The target was a bacterial PIN domain-containing protein: MRKSIYLDINIVIDILDTNRPNSQSAKALLKHLSYENIKIVISEDMLSTIFYIVKNKQAVLEFFQLIQKRWLISPFGQDVIKEAIKLSLAKNLDFEDTAQCLCAKENGCMALITNDHRFYDCGIKQYTSDEALKNISTFH

The starting nanobody, numbered sequentially along its chain, was: EVQLVESGGGLVQPGRSLTLSCAASGFTIDDYIMGWYRQAPGKQRELVAAIIGDLPIYADSVKGRFTISRDNAKNSIYLQMNSLRPEDTALYYCAAFSTSQLKLYWGQGTQVTVSS

This is the structural model for those sequences.
Amino acid sequence: MRKSIYLDINIVIDILDTNRPNSQSAKALLKHLSYENIKIVISEDMLSTIFYIVKNKQAVLEFFQLIQKRWLISPFGQDVIKEAIKLSLAKNLDFEDTAQCLCAKENGCMALITNDHRFYDCGIKQYTSDEALKNISTFH
Amino acid sequence: EVQLVESGGGLVQPGRSLTLSCAASGFTIDDYIMGWYRQAPGKQRELVAAIIGDLPIYADSVKGRFTISRDNAKNSIYLQMNSLRPEDTALYYCAAFSTSQLKLYWGQGTQVTVSS
Repeated sequence: MRKSIYLDINIVIDILDTNRPNSQSAKALLKHLSYENIKIVISEDMLSTIFYIVKNKQAVLEFFQLIQKRWLISPFGQDVIKEAIKLSLAKNLDFEDTAQCLCAKENGCMALITNDHRFYDCGIKQYTSDEALKNISTFH
Repeated sequence: EVQLVESGGGLVQPGRSLTLSCAASGFTIDDYIMGWYRQAPGKQRELVAAIIGDLPIYADSVKGRFTISRDNAKNSIYLQMNSLRPEDTALYYCAAFSTSQLKLYWGQGTQVTVSS
């Protein structure tokens, strides 16, 4: 079974914005994941957020066209949303981080990539973009 | 600066094969999403194939007949076109997508004509 990893929305933004401090590591990670034939998973809510914040709408749509045939773009679904709301209310968690982690778990992702050291821990191993690069061989 | 030069187009009979080449200069293709697009007269330009790393992507209309490949040492990509059909007649463009600049760069195109 092909291994899959989930990318936090900020990793995708790092790939698209050279001015962000982690842009180079995120782009290098994308390159290596592509060579290793590792399945990339993101959630579909990211597409609307990226489209909203990025000014060059045509280029963003061209990027989406290219990735949609290779990446798994997963919905959250009612069960993930329900649990994310419950946990966020009970534990004062970031709702978006919680939903992303639960989405990654539901999709059976072996790892979640984020540069936020406070990202919600739902039991999936987390790596920064730099750490994922150093450990790329463990994802095959 | 960024330059893409296509070659290998021509006139062929249906059922025959062609190989298109695209030589890139001014950048390393390894850092871009490389692809082939085509435009038939009176139609919009459409994606034919793209390659990210070693993983190819194909339009449904060409899947099984066309193969995209890359040669990083020659800074080039190729499109092997087998079992050509009249509907494959188009101007074929090499393209490089920069995620950093959110921009597609285009070559001048090479004509492929499949006569029936």

All structures and outcomes here were predicted by a model, and none was measured in the lab.

The first mutant, p.Leu102Ala in the nanobody's CDR3, scored far below the starting design. Leucine had rested against target Leu16 and Ala59, with a backbone hydrogen bond to Asn56. The alanine version could not be placed reliably, suggesting that a methyl group was too small for this nonpolar patch.

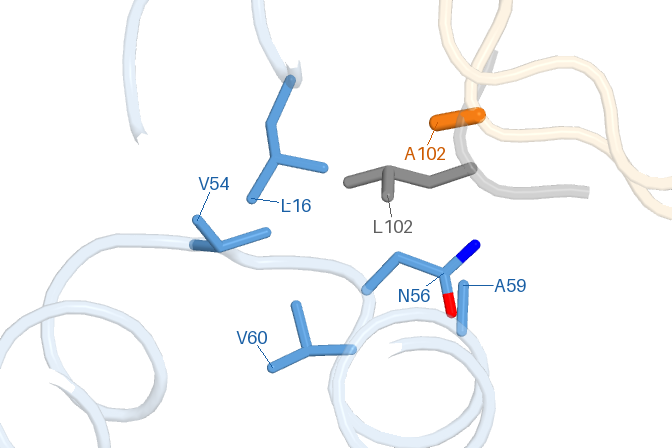
Change p.Leu102Ala is overlaid on the earlier pose, with the old side chain gray, the new one orange, and target residues including Leu16, Asn56 and Ala59 blue. In every panel, a dashed line is a polar contact in that particular model; the text follows the consensus of the predictions, so the two can differ.

With p.Ile52Leu in CDR2, computed binding went up. Isoleucine had only grazed target Ser34, Leu66 and Arg70, whereas leucine settled against Leu30 and Ser34, probably because its branching fitted better. Binder Ser100 lost a hydrogen bond to target Lys27, but this mutant became the parent for subsequent changes.

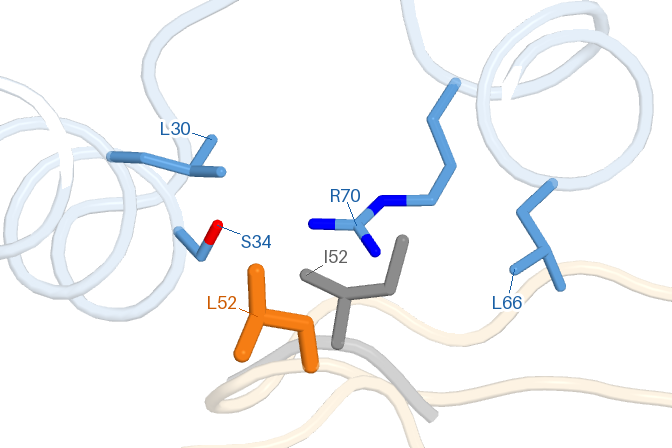
Change p.Ile52Leu is shown with target Leu30, Ser34, Leu66 and Arg70.

Combining p.Leu55Ala in CDR2 with p.Ser100Lys and p.Leu104Ile in CDR3 sent computed binding sharply down. In the parent, Leu55 had touched target Ser34 and Asn37, Ser100 target Thr18 and Lys27, and Leu104 target Glu62. No dependable pose emerged. Lost packing or repulsion from target Lys27 may have contributed.

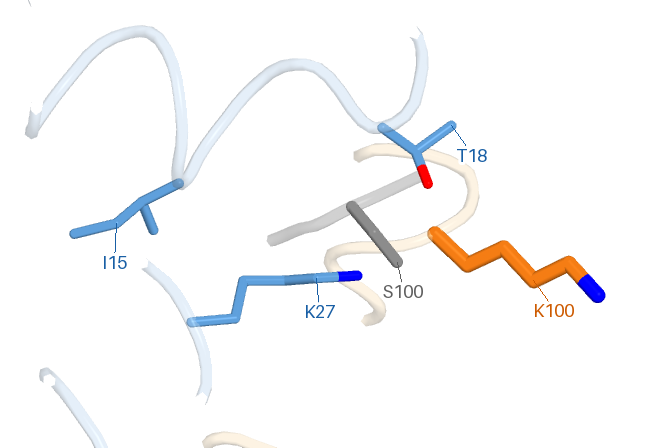
Change p.Ser100Lys is overlaid on the earlier pose near target Thr18 and Lys27.

The CDR3 pair p.Thr99Tyr and p.Leu104Asp scored far below the parent, leaving the complex uncertain. Binder Thr99 had hydrogen-bonded to the backbone of target Ile15 and nestled against Ile15, Leu16 and Phe63. Tyrosine may have crowded that spot, while aspartate would have brought a like charge toward target Glu62.

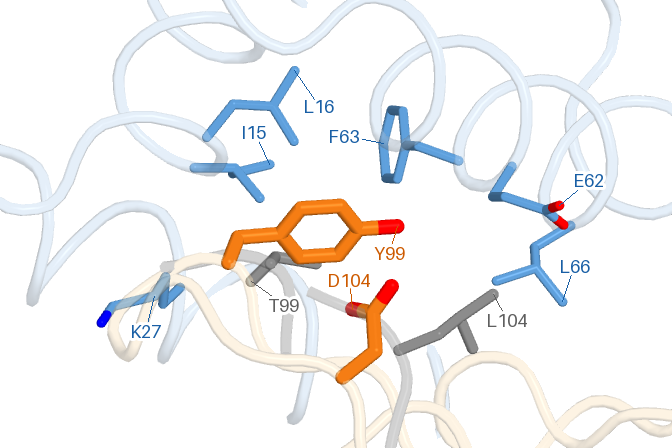
Changes p.Thr99Tyr and p.Leu104Asp are overlaid on the earlier pose near target Ile15, Glu62 and Phe63.

Next came p.Asp30Met in CDR1 with p.Leu52Ser, and computed binding dropped steeply. Binder Asp30 had formed a salt bridge with target Lys31 and a hydrogen bond to Tyr35. Methionine removed the charge and serine shed leucine's nonpolar bulk, but with both changed and no trustworthy pose, neither could be singled out.

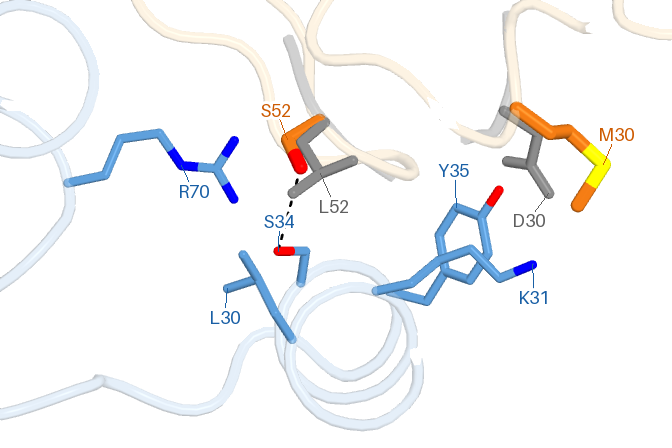
Changes p.Asp30Met and p.Leu52Ser appear with target Leu30, Lys31, Ser34 and Tyr35.

On its own, p.Leu52Asp scored below the parent. Aspartate traded packing against target Leu30 and Ser34 for a hydrogen bond to Ser34 and a salt bridge with Arg70. These apparently did not repay the lost hydrophobic contact and the cost of stripping water from a charge.

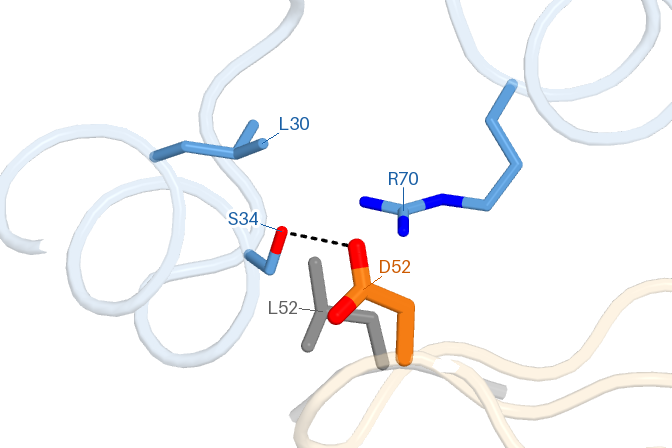
Change p.Leu52Asp is shown with target Leu30, Ser34 and Arg70.

Pairing p.Ile57Val in CDR2 with p.Phe97Leu in CDR3 lowered computed binding. Valine kept target Lys69 and Arg70, and leucine kept target Ala59 and Phe63, but neither smaller residue reached target Leu66. Position 97 also lost target Glu62, and CDR1 gave up contacts with target Lys31 and Tyr35. New packing elsewhere seemingly did not compensate.

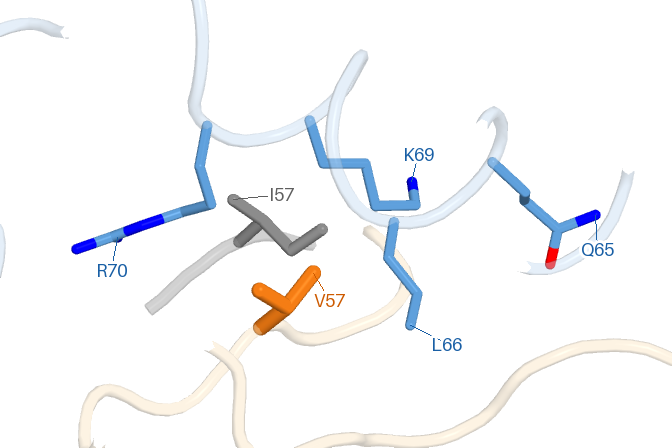
Change p.Ile57Val appears beside target Leu66, Lys69 and Arg70.

The mutant carrying p.Gly53Phe in CDR2 and p.Ser100Gly scored far above the parent. Binder Gly53 had hardly reached the target, but phenylalanine lay against target Ile15, Leu30, Lys31 and Phe63, with a backbone hydrogen bond to Ser34. Binder Gly100 replaced serine's packing with a main-chain hydrogen bond to the backbone of target Thr18. The ring plausibly buried nonpolar surface while glycine let CDR3 adjust, though neither change was tested alone. Both were carried forward, despite the loss of some CDR1 contacts.

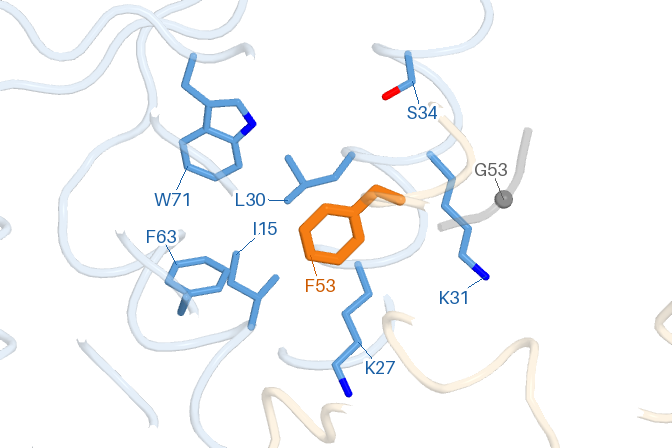
Change p.Gly53Phe is shown among target Ile15, Leu30, Lys31 and Phe63, with the old binder overlaid on the new pose.

Computed binding fell a long way with p.Asp54Trp in CDR2 plus p.Gly100Leu and p.Gln101Tyr in CDR3. Binder Asp54 had leaned on target Lys31, Gly100 had bonded to target Thr18, and Gln101 had just brushed target Leu16. The mutant found no convincing placement, perhaps because the larger side chains crowded the loops.

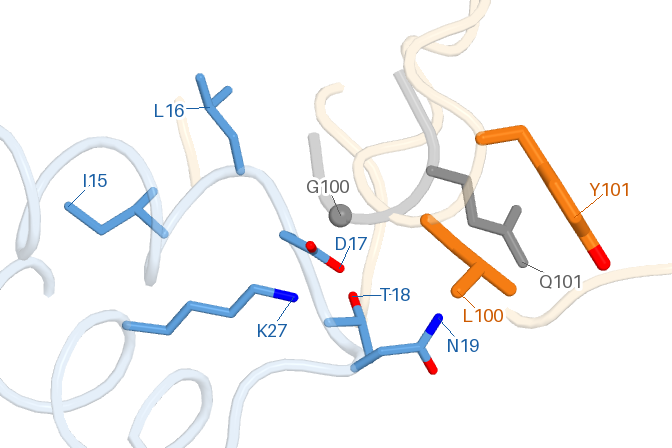
Changes p.Gly100Leu and p.Gln101Tyr appear near target Leu16, Thr18 and Lys27.

A CDR3 triple, p.Thr99Glu, p.Gly100Arg and p.Lys103Leu, landed far below the parent. Glu99 gave up threonine's contacts with target Ile15 and Phe63 and took over the backbone bond to Thr18, while binder Arg100 and Leu103 scarcely met the target. Binder Phe53 also lost packing, so the disturbance seemed to spread beyond CDR3.

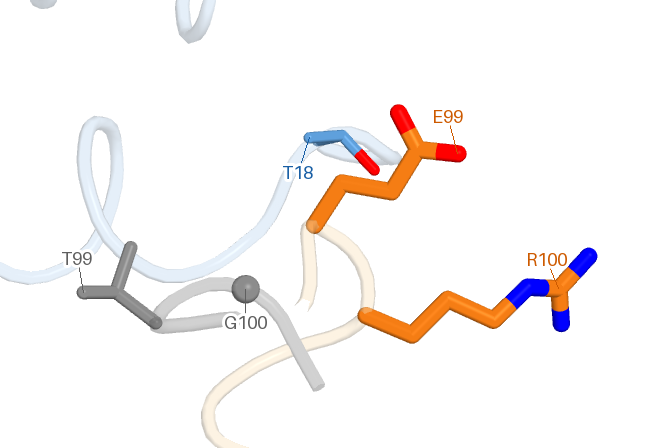
Changes p.Thr99Glu and p.Gly100Arg are shown by target Thr18, with the old binder overlaid on the new pose.

Together, p.Ile57Trp, p.Thr99Val and p.Gly100Tyr drove computed binding far down. Binder Ile57 had sat against target Leu66, Lys69 and Arg70, but the new contacts could not be assigned with confidence. Valine lacked threonine's hydrogen-bonding hydroxyl, and either aromatic ring might have been too large.

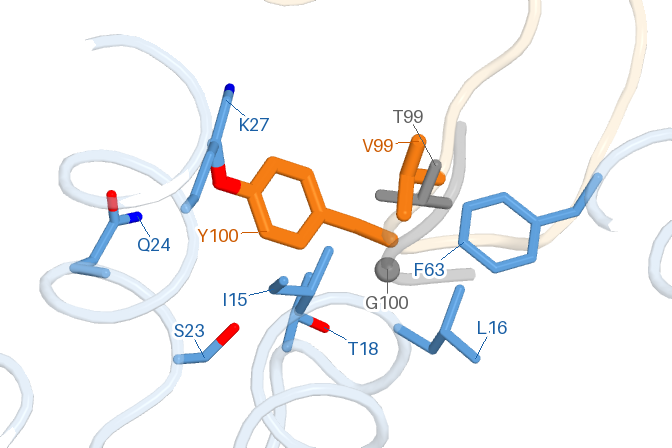
Changes p.Thr99Val and p.Gly100Tyr appear with target Ile15, Thr18 and Phe63.

Tried alone, p.Leu104Ile scored about level with the parent and was not kept. Either isomer lay against target Glu62, and an added contact between binder Phe97 and that glutamate made no evident difference.

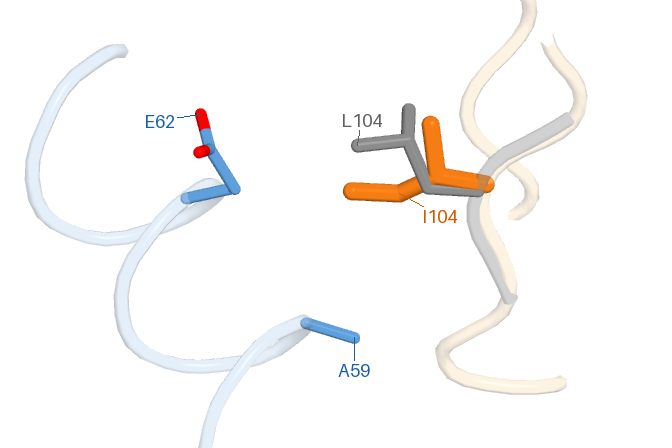
Change p.Leu104Ile is shown with target Ala59 and Glu62.

With p.Leu52Phe and p.Leu102Phe, computed binding went down heavily. Both rings gained neighbours, Phe52 adding target Phe63 and Trp71, and Phe102 adding target Leu16. However, binder Phe53 and Thr99 lost target Phe63, and Gly100 lost its bond to target Thr18. The extra bulk may have displaced more useful contacts.

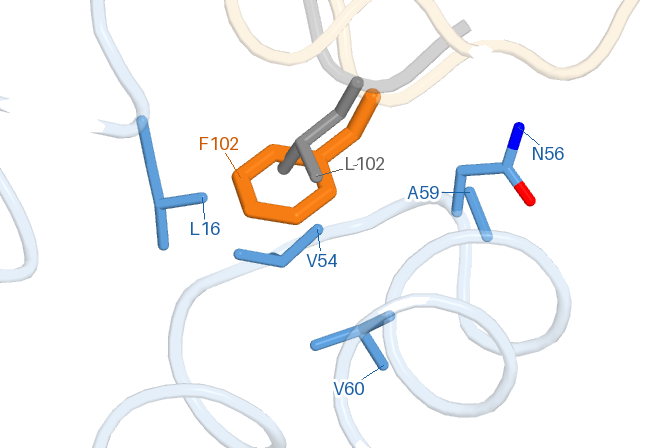
Change p.Leu102Phe appears among target Leu16, Val54, Ala59 and Val60.

The combination of p.Ile57Val, p.Ser98Asn and p.Leu104Ile scored above the parent and replaced it. Val57 let go of target Leu66, Ile104 added target Ala59, and CDR3 position 98 made no lasting contact before or after. Framework Leu47 gained target Gln65 and Lys69, while binder Phe53 lost target Phe63. Since p.Leu104Ile had been neutral alone and p.Ile57Val had belonged to a losing pair, the gain may have depended on the combination. The contacts did not settle its source.

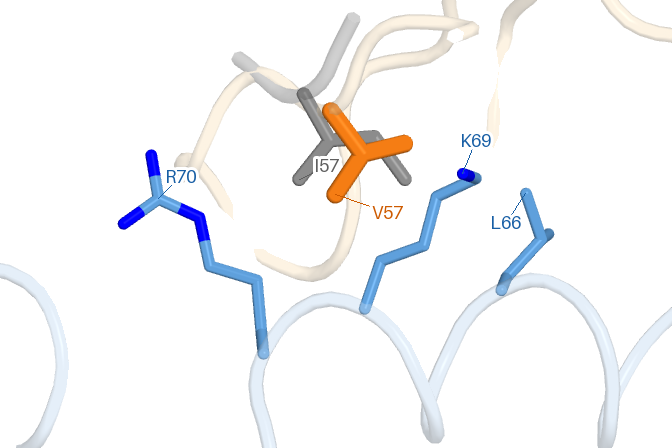
Change p.Ile57Val is shown with target Leu66, Lys69 and Arg70.

Adding p.Pro56Glu in CDR2 and p.Leu102Phe cut computed binding severely. The nanobody shifted, and position 56 lost its backbone hydrogen bond to target Arg70. Binder Phe102 lay against target Lys55 and Asn56, away from the Val54, Ala59 and Val60 patch that leucine had occupied. Losing proline's rigidity or oversizing position 102 could have been responsible.

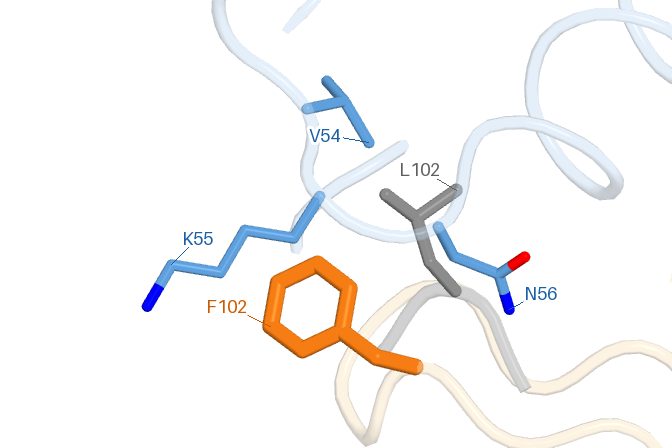
Change p.Leu102Phe is shown near target Val54, Lys55 and Asn56, with the old binder overlaid on the new pose.

In CDR1, p.Asp30Glu with p.Ile33Met scored far below the parent. Glutamate kept the salt bridge to target Lys31 but lost the backbone hydrogen bond, and methionine still touched target Phe63 and Leu66. Binder Phe53 lost target Ile15 and its bond to Ser34, hinting that the longer side chains had unsettled CDR2.

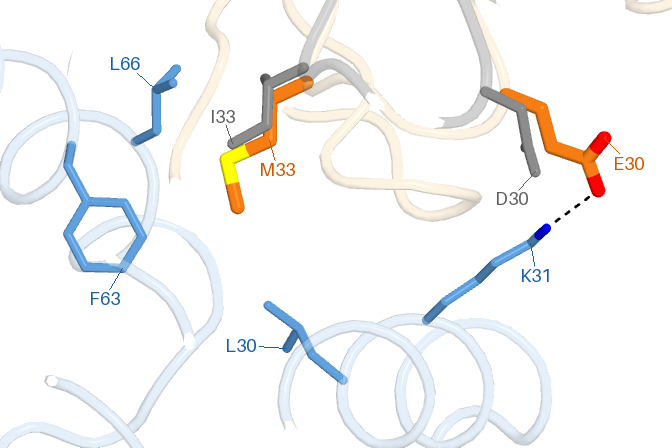
Changes p.Asp30Glu and p.Ile33Met appear with target Lys31, Phe63 and Leu66.

For p.Leu55Tyr with p.Thr99Trp, computed binding was much lower. Tyrosine added a hydrogen bond to target Arg70, while tryptophan reached target Leu16 but forfeited the bond to the Ile15 backbone. Binder Asp30 also lost its hold on target Lys31, and these losses probably outweighed the gains.

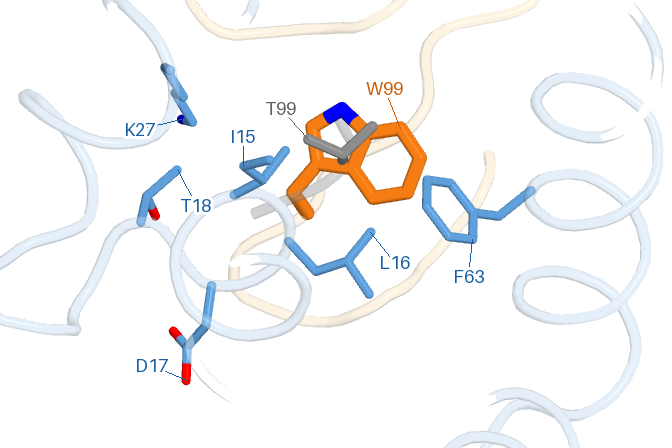
Change p.Thr99Trp is shown with target Ile15, Leu16 and Phe63.

A mutant with p.Pro56Gln, p.Thr99Phe and p.Gln101Trp came in far below the parent. In a shifted pose, Phe99 contacted target Leu16, Ala59 and Phe63, and Trp101 made a backbone hydrogen bond to target Asn56. That apparently could not replace the bonds from binder Pro56 and Thr99 to target Arg70 and Ile15.

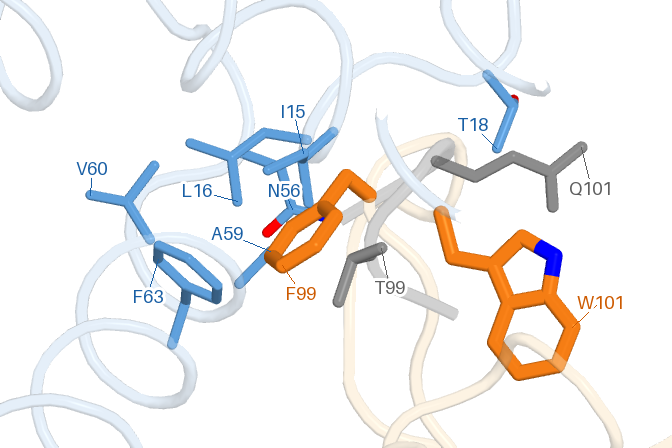
Changes p.Thr99Phe and p.Gln101Trp appear with target Leu16, Asn56, Ala59 and Phe63.

The best design carried p.Ile52Leu, p.Gly53Phe, p.Ile57Val, p.Ser98Asn, p.Ser100Gly and p.Leu104Ile. It scored far above the start, with a confidently predicted interface.

Its sequence was: EVQLVESGGGLVQPGRSLTLSCAASGFTIDDYIMGWYRQAPGKQRELVAAILFDLPVYADSVKGRFTISRDNAKNSIYLQMNSLRPEDTALYYCAAFNTGQLKIYWGQGTQVTVSS

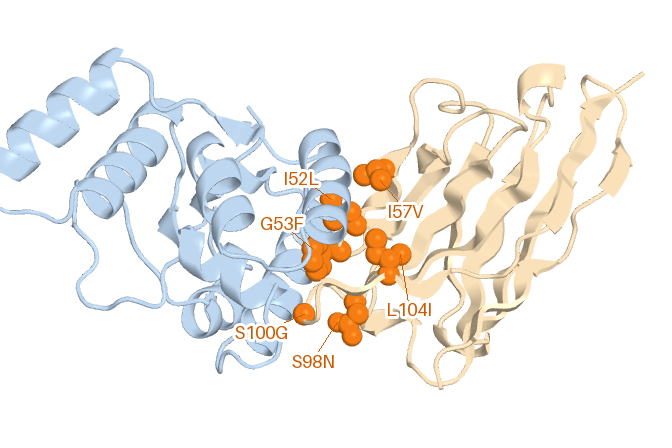
The whole complex shows the target in pale blue and the nanobody in pale orange, with side chains that differ from the start as orange spheres.

Overall, the predictions favored closely fitted hydrophobic side chains against this target's helices. In CDR2, that meant Leu52 on target Leu66, Ile67 and Arg70, and an aromatic Phe53 on target Ile15, Leu30 and Lys31. In CDR3, Phe97 covered target Ala59, Glu62 and Phe63, and a medium-sized Leu102 met target Val54, Ala59 and Val60. The binder's aliphatic Ile33, Leu47, Leu55, Val57 and Ile104 extended that surface.

They also favored compact residues at the polar anchors: binder Asp30 for target Lys31, Pro56 for target Arg70, and Thr99 and Gly100 for the target backbone at Ile15 and Thr18. Alanine at binder position 102 and aspartate at 52 were each disfavored alone. Mutants with large residues at 99 or 100, phenylalanine at 102, or a replacement for Asp30 or Pro56 all fared much worse, though each carried other changes too. Extra contacts did not raise computed binding when the backbone hydrogen bonds at these anchors were lost.